Client: Which surface of the target, a bacterial Peptidase M23 domain-containing protein, does this nanobody cover?
Target sequence: MTQPARGKLVQRFGQDTKTGSSAKGATFETRLRAQVVAPFDGKVVFAGPFKGYGQILIIQHGDAYHTLLAGIARVDATLGQLLLAGEPVGVMGSQEAGTRLYVEVRRKGQPVNPLPWFTAARDKVRG
Starting nanobody: QVQLQESGGGLVQAGGSLRLSCAASGNISSSDMMGWYRQAPGKEREFVAAILGNTFKLYADSVKGRFTISRDNAKNTVYLQMNSLKPEDTAVYYCASLSSGYWGQGTQVTVSS

Computed backbone of the complex, before any changes:
């Protein structure tokens, strides 16, 4: 499973958020206009704008896994689209306010730590 | 194979409530993403609400705070509780298994002023 965009890990799964809840995913600080890619083969089950989340893309991977990607400036994938791992699905913003990518992985609907699912070398160094 | 059957639609006055049900026949996983969409005459189908598992819920801005999606996995059924209905909520409401790509036939909701 591929990290959906190159970036620095700035919030970890289970970390306390500014609102007092525990994070159900991880947040990455990306470069301006960073490419966003599918982390694994799957099917788009939701794509669209969502207040408080920016643009959201949800991808189903096999029987029980979903990836939620939020904070994308432009999502290019559409509902029902089949995706291969590494396939471009969108781009991050062109201004500093649009460079935070939130990633959630869910197994059977329950959030799990997304970091073990990405390449270990990238996660272990900086994100 | 999955078949989805909506029920609970009807005519209601503005400010009223309806509860839509979507009964699934066939094998739908409790982790499947299920959703409600609606289509008014002459308009494109639009997103209303979706649920992943029992706890992750998404709502369109136009219905947030008024509509609640839920599911009962033992009954293989998804619900949409619609409160404070407005004439602009008038549409055919469709249930979907977004994970499987199956759609119901729809149920009409008409909200009179």
């Amino acid at each position: 499973m591929t990290q959906p965009a190159r970036g620095k890990l700035v919030q970890r799964f289970g970390q306390d958020t500014k609102t007092g809840s525990s994070a159900k995913g991880a947040t990455f600080e990306t470069r301006l206009r960073a490419q966003v890619v599918a982390p694994f083969d799957g099917k788009v089950v939701f794509a669209g704008p969502f207040k408080g989340y920016g643009q959201i893309l949800i991808i189903q991977h096999g029987d029980a896994y979903h990836t939620l990607l939020a904070g994308i400036a432009r999502v290019d994938a559409t509902l029902g689209q089949l995706l291969l791992a590494g396939e471009p699905v969108g781009v991050m913003g062109s201004q500093e306010a649009g460079t935070r990518l939130y990633v959630e992985v869910r197994r059977k609907g329950q959030p799990v730590n997304p970091l073990p699912w990405f390449t270990a070398a990238r996660d272990k160094v900086r994100g | 194979q999955v078949q989805l059957q909506e029920s609970g639609g009807g005519l209601v006055q503005a400010g009223g409530s309806l509860r839509l049900s979507c009964a699934a026949s066939g094998n739908i996983s409790s982790s499947d993403m299920m959703g409600w969409y609606r289509q008014a005459p002459g308009k494109e189908r639009e997103f209303v609400a979706a649920i992943l598992g029992n706890t992750f819920k998404l709502y369109a801005d136009s219905v947030k705070g008024r509509f609640t999606i839920s599911r009962d996995n033992a009954k293989n059924t998804v619900y949409l509780q619609m409160n404070s209905l407005k004439p602009e909520d008038t549409a055919v409401y469709y249930c979907a298994s977004l994970s499987s790509g199956y759609w119901g036939q729809g149920t009409q909701v008409t909200v009179s002023s």

Consultant: It covers a greasy patch of strands with a positively charged rim. The target's V45, F46, F50, I58 and L68 supply the greasy part, K43, K51, R106 and K108 the charge, and Q60 and H66 some polarity. In the starting nanobody, M33 (CDR1) and L52, F56 and L58 (CDR2) cover much of this, while L98 and S99 (CDR3) reach L79, K43 and Q60. Residues are counted straight along each chain, not by an antibody scheme. Structures and binding effects here are all model predictions, so experiments could disagree, and whether any of these designs really binds is unknown.

Client: The starting design is the reference, then. The first mutant combines G53S and L58E in CDR2 with L98A in CDR3. How does it fare?

Consultant: Predicted affinity falls sharply, so the reference stays. L58 rests on the target's F46 and F50, L98 covers L79, and G53 only grazes G109. The model finds no dependable placement for the mutant, so its new contacts can't be read. L58E probably contributes, since it points a charge at two aromatic rings, but the three mutations aren't separated.

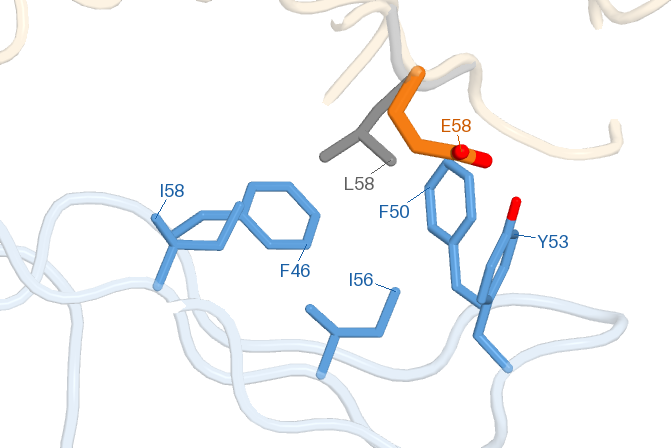
L58E laid onto the earlier design's pose, with the old side chain gray, the new one orange and the target's F46, F50, Y53, I56 and I58 blue. Here and below, any dashes link polar atoms that lie close in one sampled model; the text goes by what most predictions agree on, which may be fewer bonds.

Client: What about S31K in CDR1 with Y59K at the end of CDR2?

Consultant: This pair is expected to hurt badly, and the reference doesn't change. S31 sits against the target's K108, and Y59 lightly touches F50. Again the predicted binding position is unreliable. A likely factor is charge: S31K sets one lysine near another, and like charges repel.

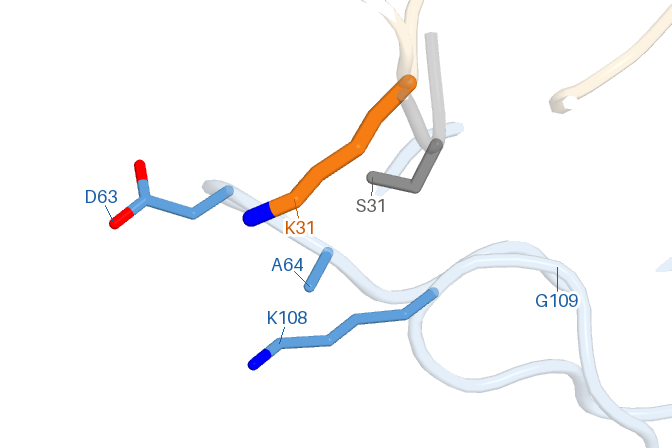
S31K beside the target's D63, A64, K108 and G109.

Client: The next mutant carries L58P and Y59F in CDR2, plus S100L in CDR3.

Consultant: The modelled interaction gets much weaker, and the reference is kept. L58 covers F46 and F50, while Y59 and S100 make only slight contact, with F50 and K43. No trustworthy arrangement comes out for the mutant. Proline is greasy but rigid, and may not fill leucine's place; the other two mutations could also share the blame.

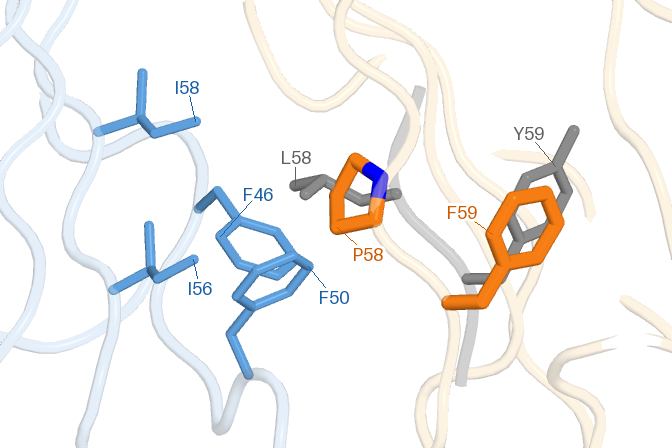
L58P and Y59F near the target's F46, F50, I56 and I58.

Client: Now L52G in CDR2 together with S99A in CDR3.

Consultant: Predicted affinity is far lower, so neither mutation is carried forward. L52 lies against H66. S99 bonds to K43 through its backbone and to Q60 through its side chain. The mutant's pose can't be trusted, but both side chains lose something plain: glycine has none to cover H66, and alanine has no hydroxyl for Q60. Which loss matters more is open.

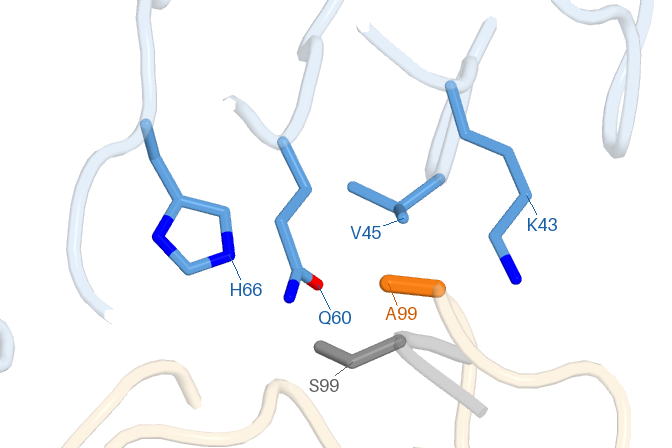
S99A laid onto the earlier design's pose, with the target's K43, V45, Q60 and H66.

Client: And S31L and M33F in CDR1, combined with L98S in CDR3?

Consultant: It is expected to hurt a great deal, leaving the reference in place. S31 meets K108, M33 covers V45 and I58, and L98 covers L79. The model doesn't settle on a binding mode. One plausible cost is at 98, where a small polar serine replaces a greasy side chain facing a leucine, though the result belongs to all three mutations.

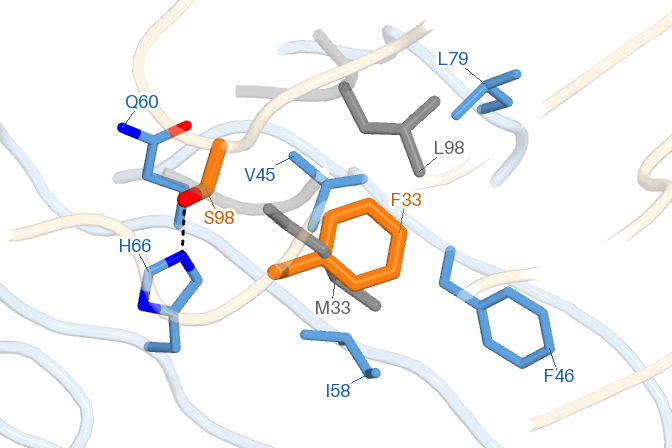
M33F and L98S with the target's V45, F46, I58, Q60, H66 and L79.

Client: The next one pairs M33F with T55D in CDR2 and L98T in CDR3.

Consultant: Predicted affinity rises, and this mutant becomes the reference. F33 keeps V45 and I58 and adds F46 and H66. T55 only brushed R106 and G109, whereas D55 forms a salt bridge with K24 and R106. T98 still covers L79, and now bonds through its backbone to K43 and through its side chain to the backbone of V45. Opposite charges at 55 are a likely source of the gain, but no single mutation can be given the credit.

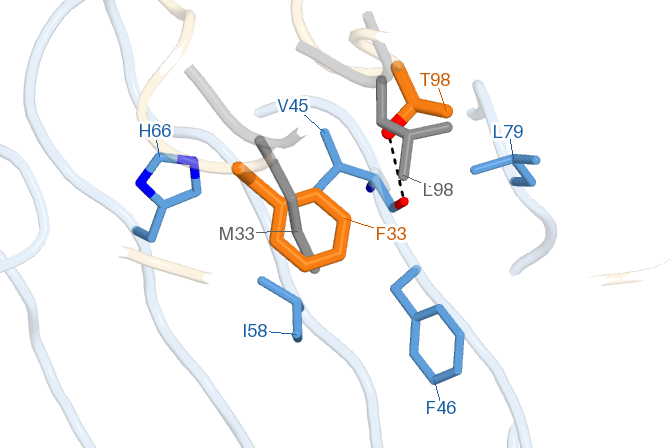
M33F and L98T with the target's V45, F46, I58, H66 and L79.

Client: From that reference, what do L58I in CDR2 and S99Y in CDR3 do together?

Consultant: Predicted affinity is essentially unchanged, so the reference stays as it was. I58 keeps F46 but gives up F50. Y99 holds the backbone bond to K43 and spreads over K43, V45 and Q60, yet loses the side-chain bond serine made to Q60. Gains and losses may simply cancel.

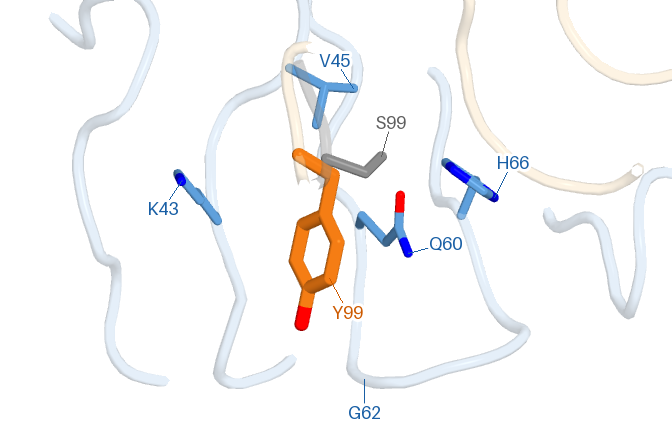
S99Y among the target's K43, V45, Q60, G62 and H66.

Client: Next, two neighbours in CDR3: T98L and S100T.

Consultant: The modelled interaction gets weaker, and the reference holds. T98 had two hydrogen bonds, to K43 and to the backbone of V45, along with its contact on L79. L98 keeps only a light touch on V45, and T100 loses the slight contact S100 had with K43. S99 picks up a bond to H66, which evidently doesn't make up for it. Leucine's side chain can't hydrogen-bond, which probably accounts for part of the drop.

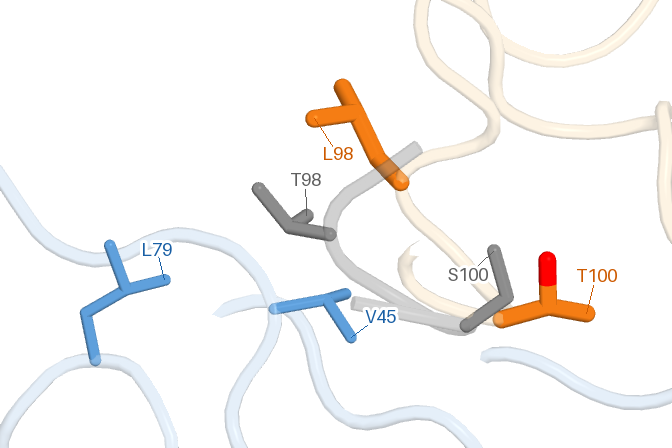
T98L and S100T near the target's V45 and L79.

Client: Then S29G and F33H, both in CDR1.

Consultant: Predicted affinity drops steeply, and the reference remains. F33 covers V45, F46, I58 and H66, while S29 merely skims D63. No reliable pose emerges with H33. Histidine is more polar than phenylalanine, which suits this greasy spot less well; S29G gave up little visible contact, but its share is untested.

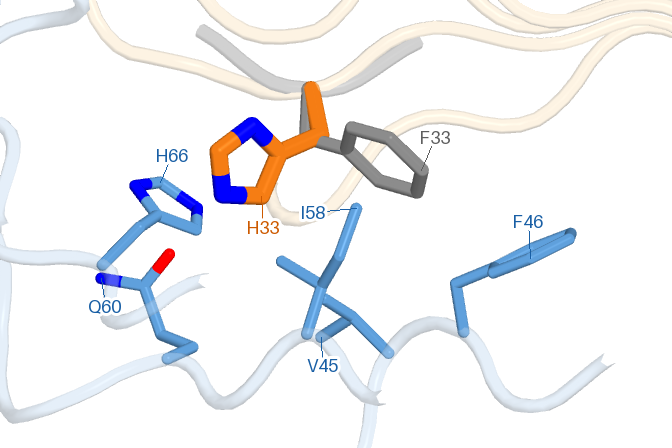
F33H laid onto the earlier design's pose, with the target's V45, F46, I58, Q60 and H66.

Client: How about three mutations in CDR2: L52Y, N54D and L58R?

Consultant: They are expected to hurt severely, so none is kept. In the reference, L52 touches H66 and R106, L58 covers F46 and F50, and N54 scarcely meets Q110. The mutant's placement is too uncertain to interpret. L58R is a likely contributor, because it brings a positive charge to an aromatic patch on a target already rich in positive charge.

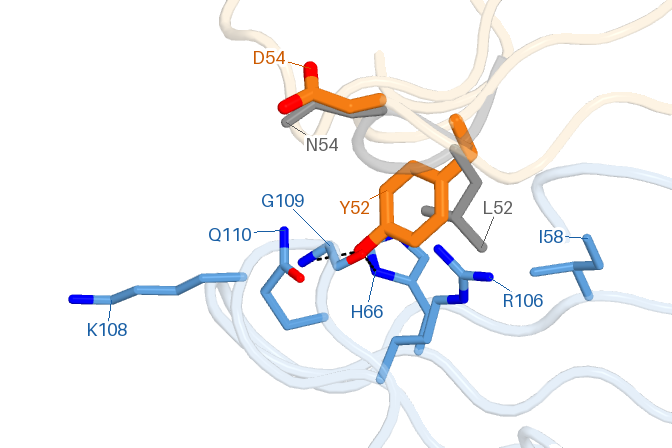
L52Y and N54D with the target's I58, H66, R106, K108, G109 and Q110.

Client: D32Q in CDR1 comes next, paired with S99Y.

Consultant: Predicted affinity is higher, and both mutations enter the reference. Y99 keeps its backbone bond to K43 and covers K43, V45 and Q60. D32 had rested on K108 and G109, while Q32 just grazes Q60; S31 takes up contact with K108 instead. The broad aromatic ring at 99 may help, but S99Y made no net difference alongside L58I, so the gain can't be assigned to it alone.

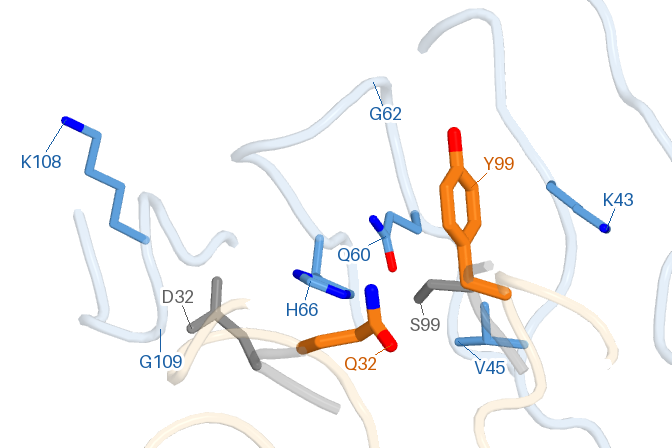
S99Y and D32Q with the target's K43, V45, Q60, G62, H66, K108 and G109.

Client: With Q32 and Y99 in place, what do S31E and F33M do?

Consultant: The modelled interaction becomes weaker, and the reference is retained. E31 stays against K108 and even gains a backbone bond to H66. M33 still covers V45 and I58 but no longer reaches F46. The lost aromatic contact is a reasonable explanation, though the two mutations aren't tested apart.

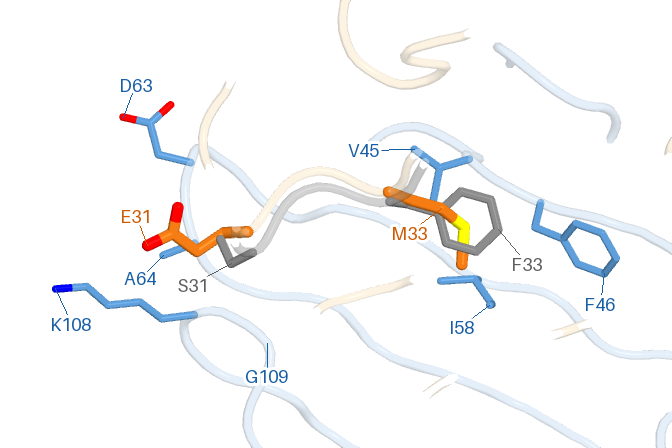
F33M and S31E with the target's V45, F46, I58, D63, A64, K108 and G109.

Client: Now S31P in CDR1, G53V in CDR2 and Y99E in CDR3.

Consultant: A large fall in predicted affinity, with the reference untouched. S31 meets K108, G53 lightly touches G109, and Y99 bonds to K43 and covers K43, V45 and Q60. The prediction gives no firm position for the mutant. Y99E may be costly because it trades a broad aromatic ring for a charged chain beside V45, even with K43 nearby to attract it.

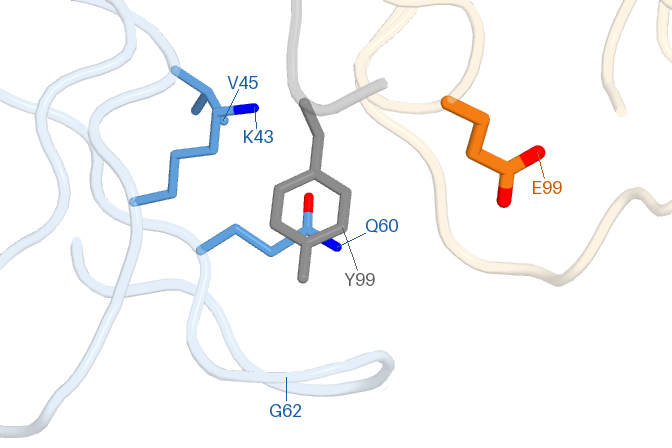
Y99E laid onto the earlier design's pose, with the target's K43, V45, Q60 and G62.

Client: The next mutant has Y59R in CDR2 and T98I in CDR3.

Consultant: It is predicted to bind far more weakly, so the reference carries on. T98 bonds through its side chain to the backbone of V45 and covers V45 and L79; I98 has just a faint contact with V45. R59 loses the small touch Y59 had on F50. Isoleucine has no polar group to replace threonine's bond, a probable part of the cost.

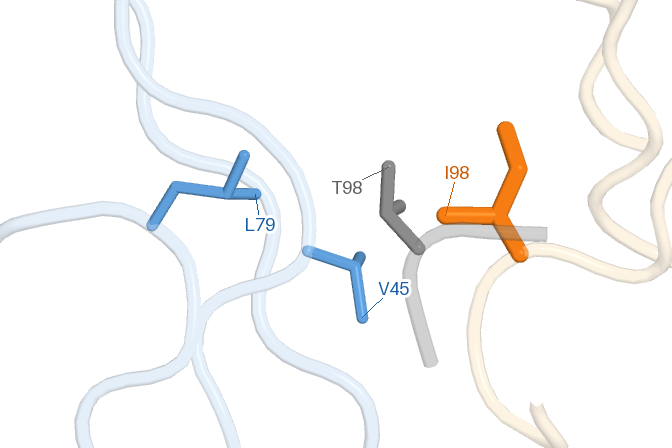
T98I near the target's V45 and L79.

Client: And K57T with L58I, side by side in CDR2?

Consultant: This pair is expected to help, and it becomes part of the reference. I58 covers both F46 and F50, where L58 had been reaching only F46. K57 had no lasting contact, and T57 lightly meets F50 and K51. F56 also gains F50 and I56. Removing a positive charge near K51 could contribute, but the pair isn't separated.

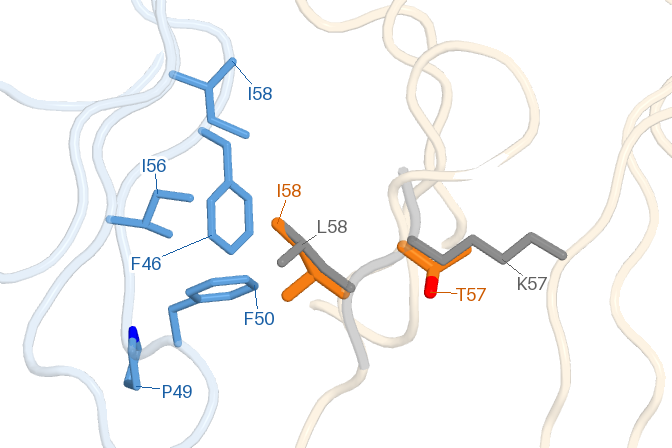
L58I and K57T with the target's F46, P49, F50, I56 and I58.

Client: What if D55N and I58L are made in that design?

Consultant: Predicted affinity falls, and the reference keeps D55 and I58. N55 loses the salt bridge to K24 and R106, leaving slight contact with R106 and G109. L58 covers the same F46 and F50 as I58 did, though F56 lets go of F50 and I56. Asparagine carries no charge, so the lost salt bridge is the likelier cause, without being proven.

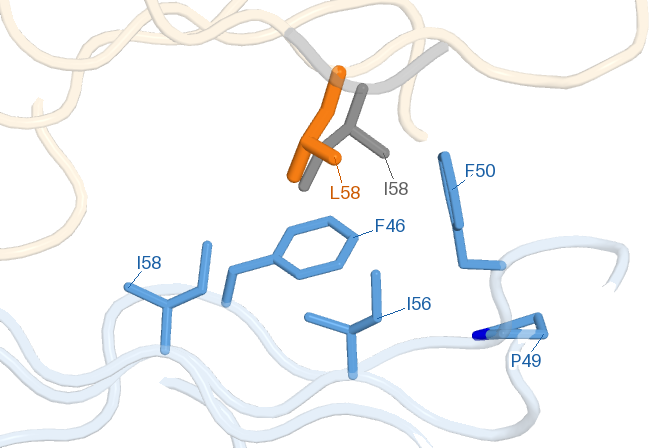
I58L with the target's F46, P49, F50, I56 and I58.

Client: Then S31D in CDR1 and L52F in CDR2.

Consultant: The modelled interaction weakens greatly, and the reference stands. F52 keeps L52's contacts with H66 and R106. D31 loses S31's contact with K108, although their charges are opposite, and F56 drops I58. These contacts don't fully explain so large a fall.

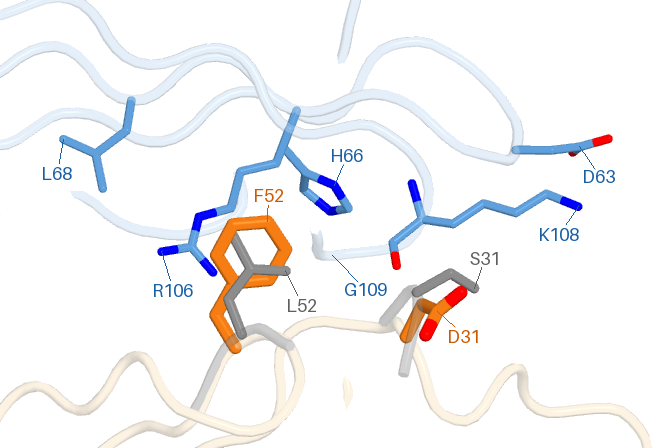
L52F and S31D with the target's D63, H66, L68, R106, K108 and G109.

Client: Next, F56I in CDR2 with Y99N in CDR3.

Consultant: Predicted affinity is much lower, so both aromatic residues stay. F56 fits among F50, I56, I58 and L68, while Y99 covers K43, V45 and Q60 and bonds to K43. The mutant has no pose worth reading. Both mutations remove an aromatic ring, which probably costs greasy contact, but their shares are unknown.

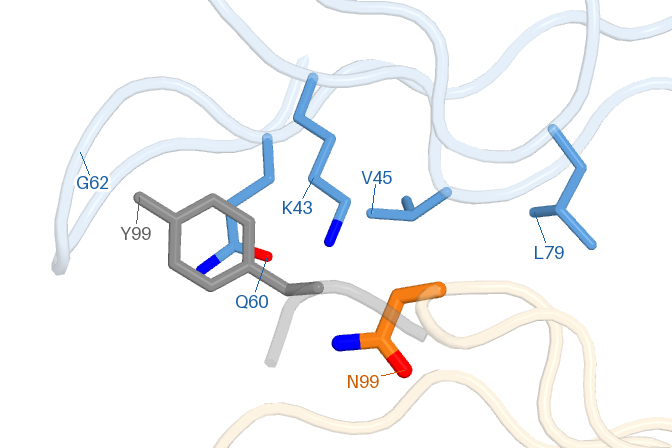
Y99N with the target's K43, V45, Q60, G62 and L79.

Client: Last, S31M and F33W in CDR1 with F56Y in CDR2.

Consultant: It is expected to hurt strongly, and the reference is unchanged. S31 touches K108, F33 covers V45, F46 and I58, and F56 sits among F50, I56, I58 and L68. No credible docking is predicted. F56Y may matter, since it adds a polar hydroxyl in greasy surroundings, but the bulkier W33 and M31 are equally under suspicion.

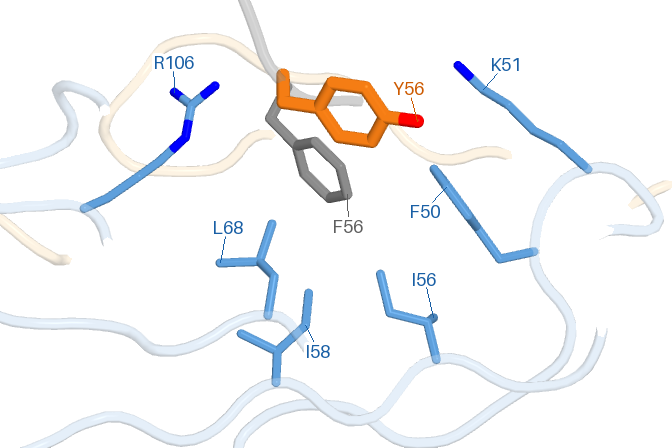
F56Y laid onto the earlier design's pose, with the target's F50, K51, I56, I58, L68 and R106.

Client: So which design ends up best?

Consultant: The reference from the K57T and L58I mutant. It differs from the start by D32Q, M33F, T55D, K57T, L58I, L98T and S99Y, and its predicted affinity is far higher than the starting design's.
Final nanobody: QVQLQESGGGLVQAGGSLRLSCAASGNISSSQFMGWYRQAPGKEREFVAAILGNDFTIYADSVKGRFTISRDNAKNTVYLQMNSLKPEDTAVYYCASTYSGYWGQGTQVTVSS

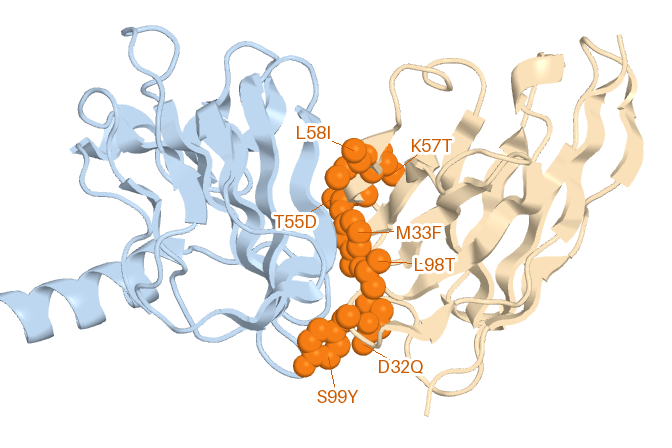
The whole final complex, with the target pale blue, the nanobody pale orange and the side chains that differ from the start as orange spheres.

Client: What does this target want from a binder?

Consultant: The predictions favor a greasy centre with a few well-placed polar contacts. Position 33 does best as phenylalanine, over V45, F46 and I58, but only in the right company, since M33F also appears in a mutant that fares badly. Position 56 favors phenylalanine among F50, I56, I58 and L68. Position 58 wants isoleucine or leucine against F46 and F50; mutants with a charge or proline there all do badly. At 52, leucine is the safe choice, as every mutant replacing it falls far.

Around that centre, position 55 favors aspartate, which can pair with K24 and R106. Position 98 favors threonine, which can bond to the backbone of V45 and still cover L79. Position 99 favors tyrosine across K43, V45 and Q60. At 31, small serine beside K108 outlasts every replacement tried, whether charged, greasy or proline.

What to avoid is charge facing the greasy patch, extra positive charge near the lysines and arginine, and the loss of the bonds at 55 and 98. Most mutations were tested in company, so these are leanings for each position, not isolated effects.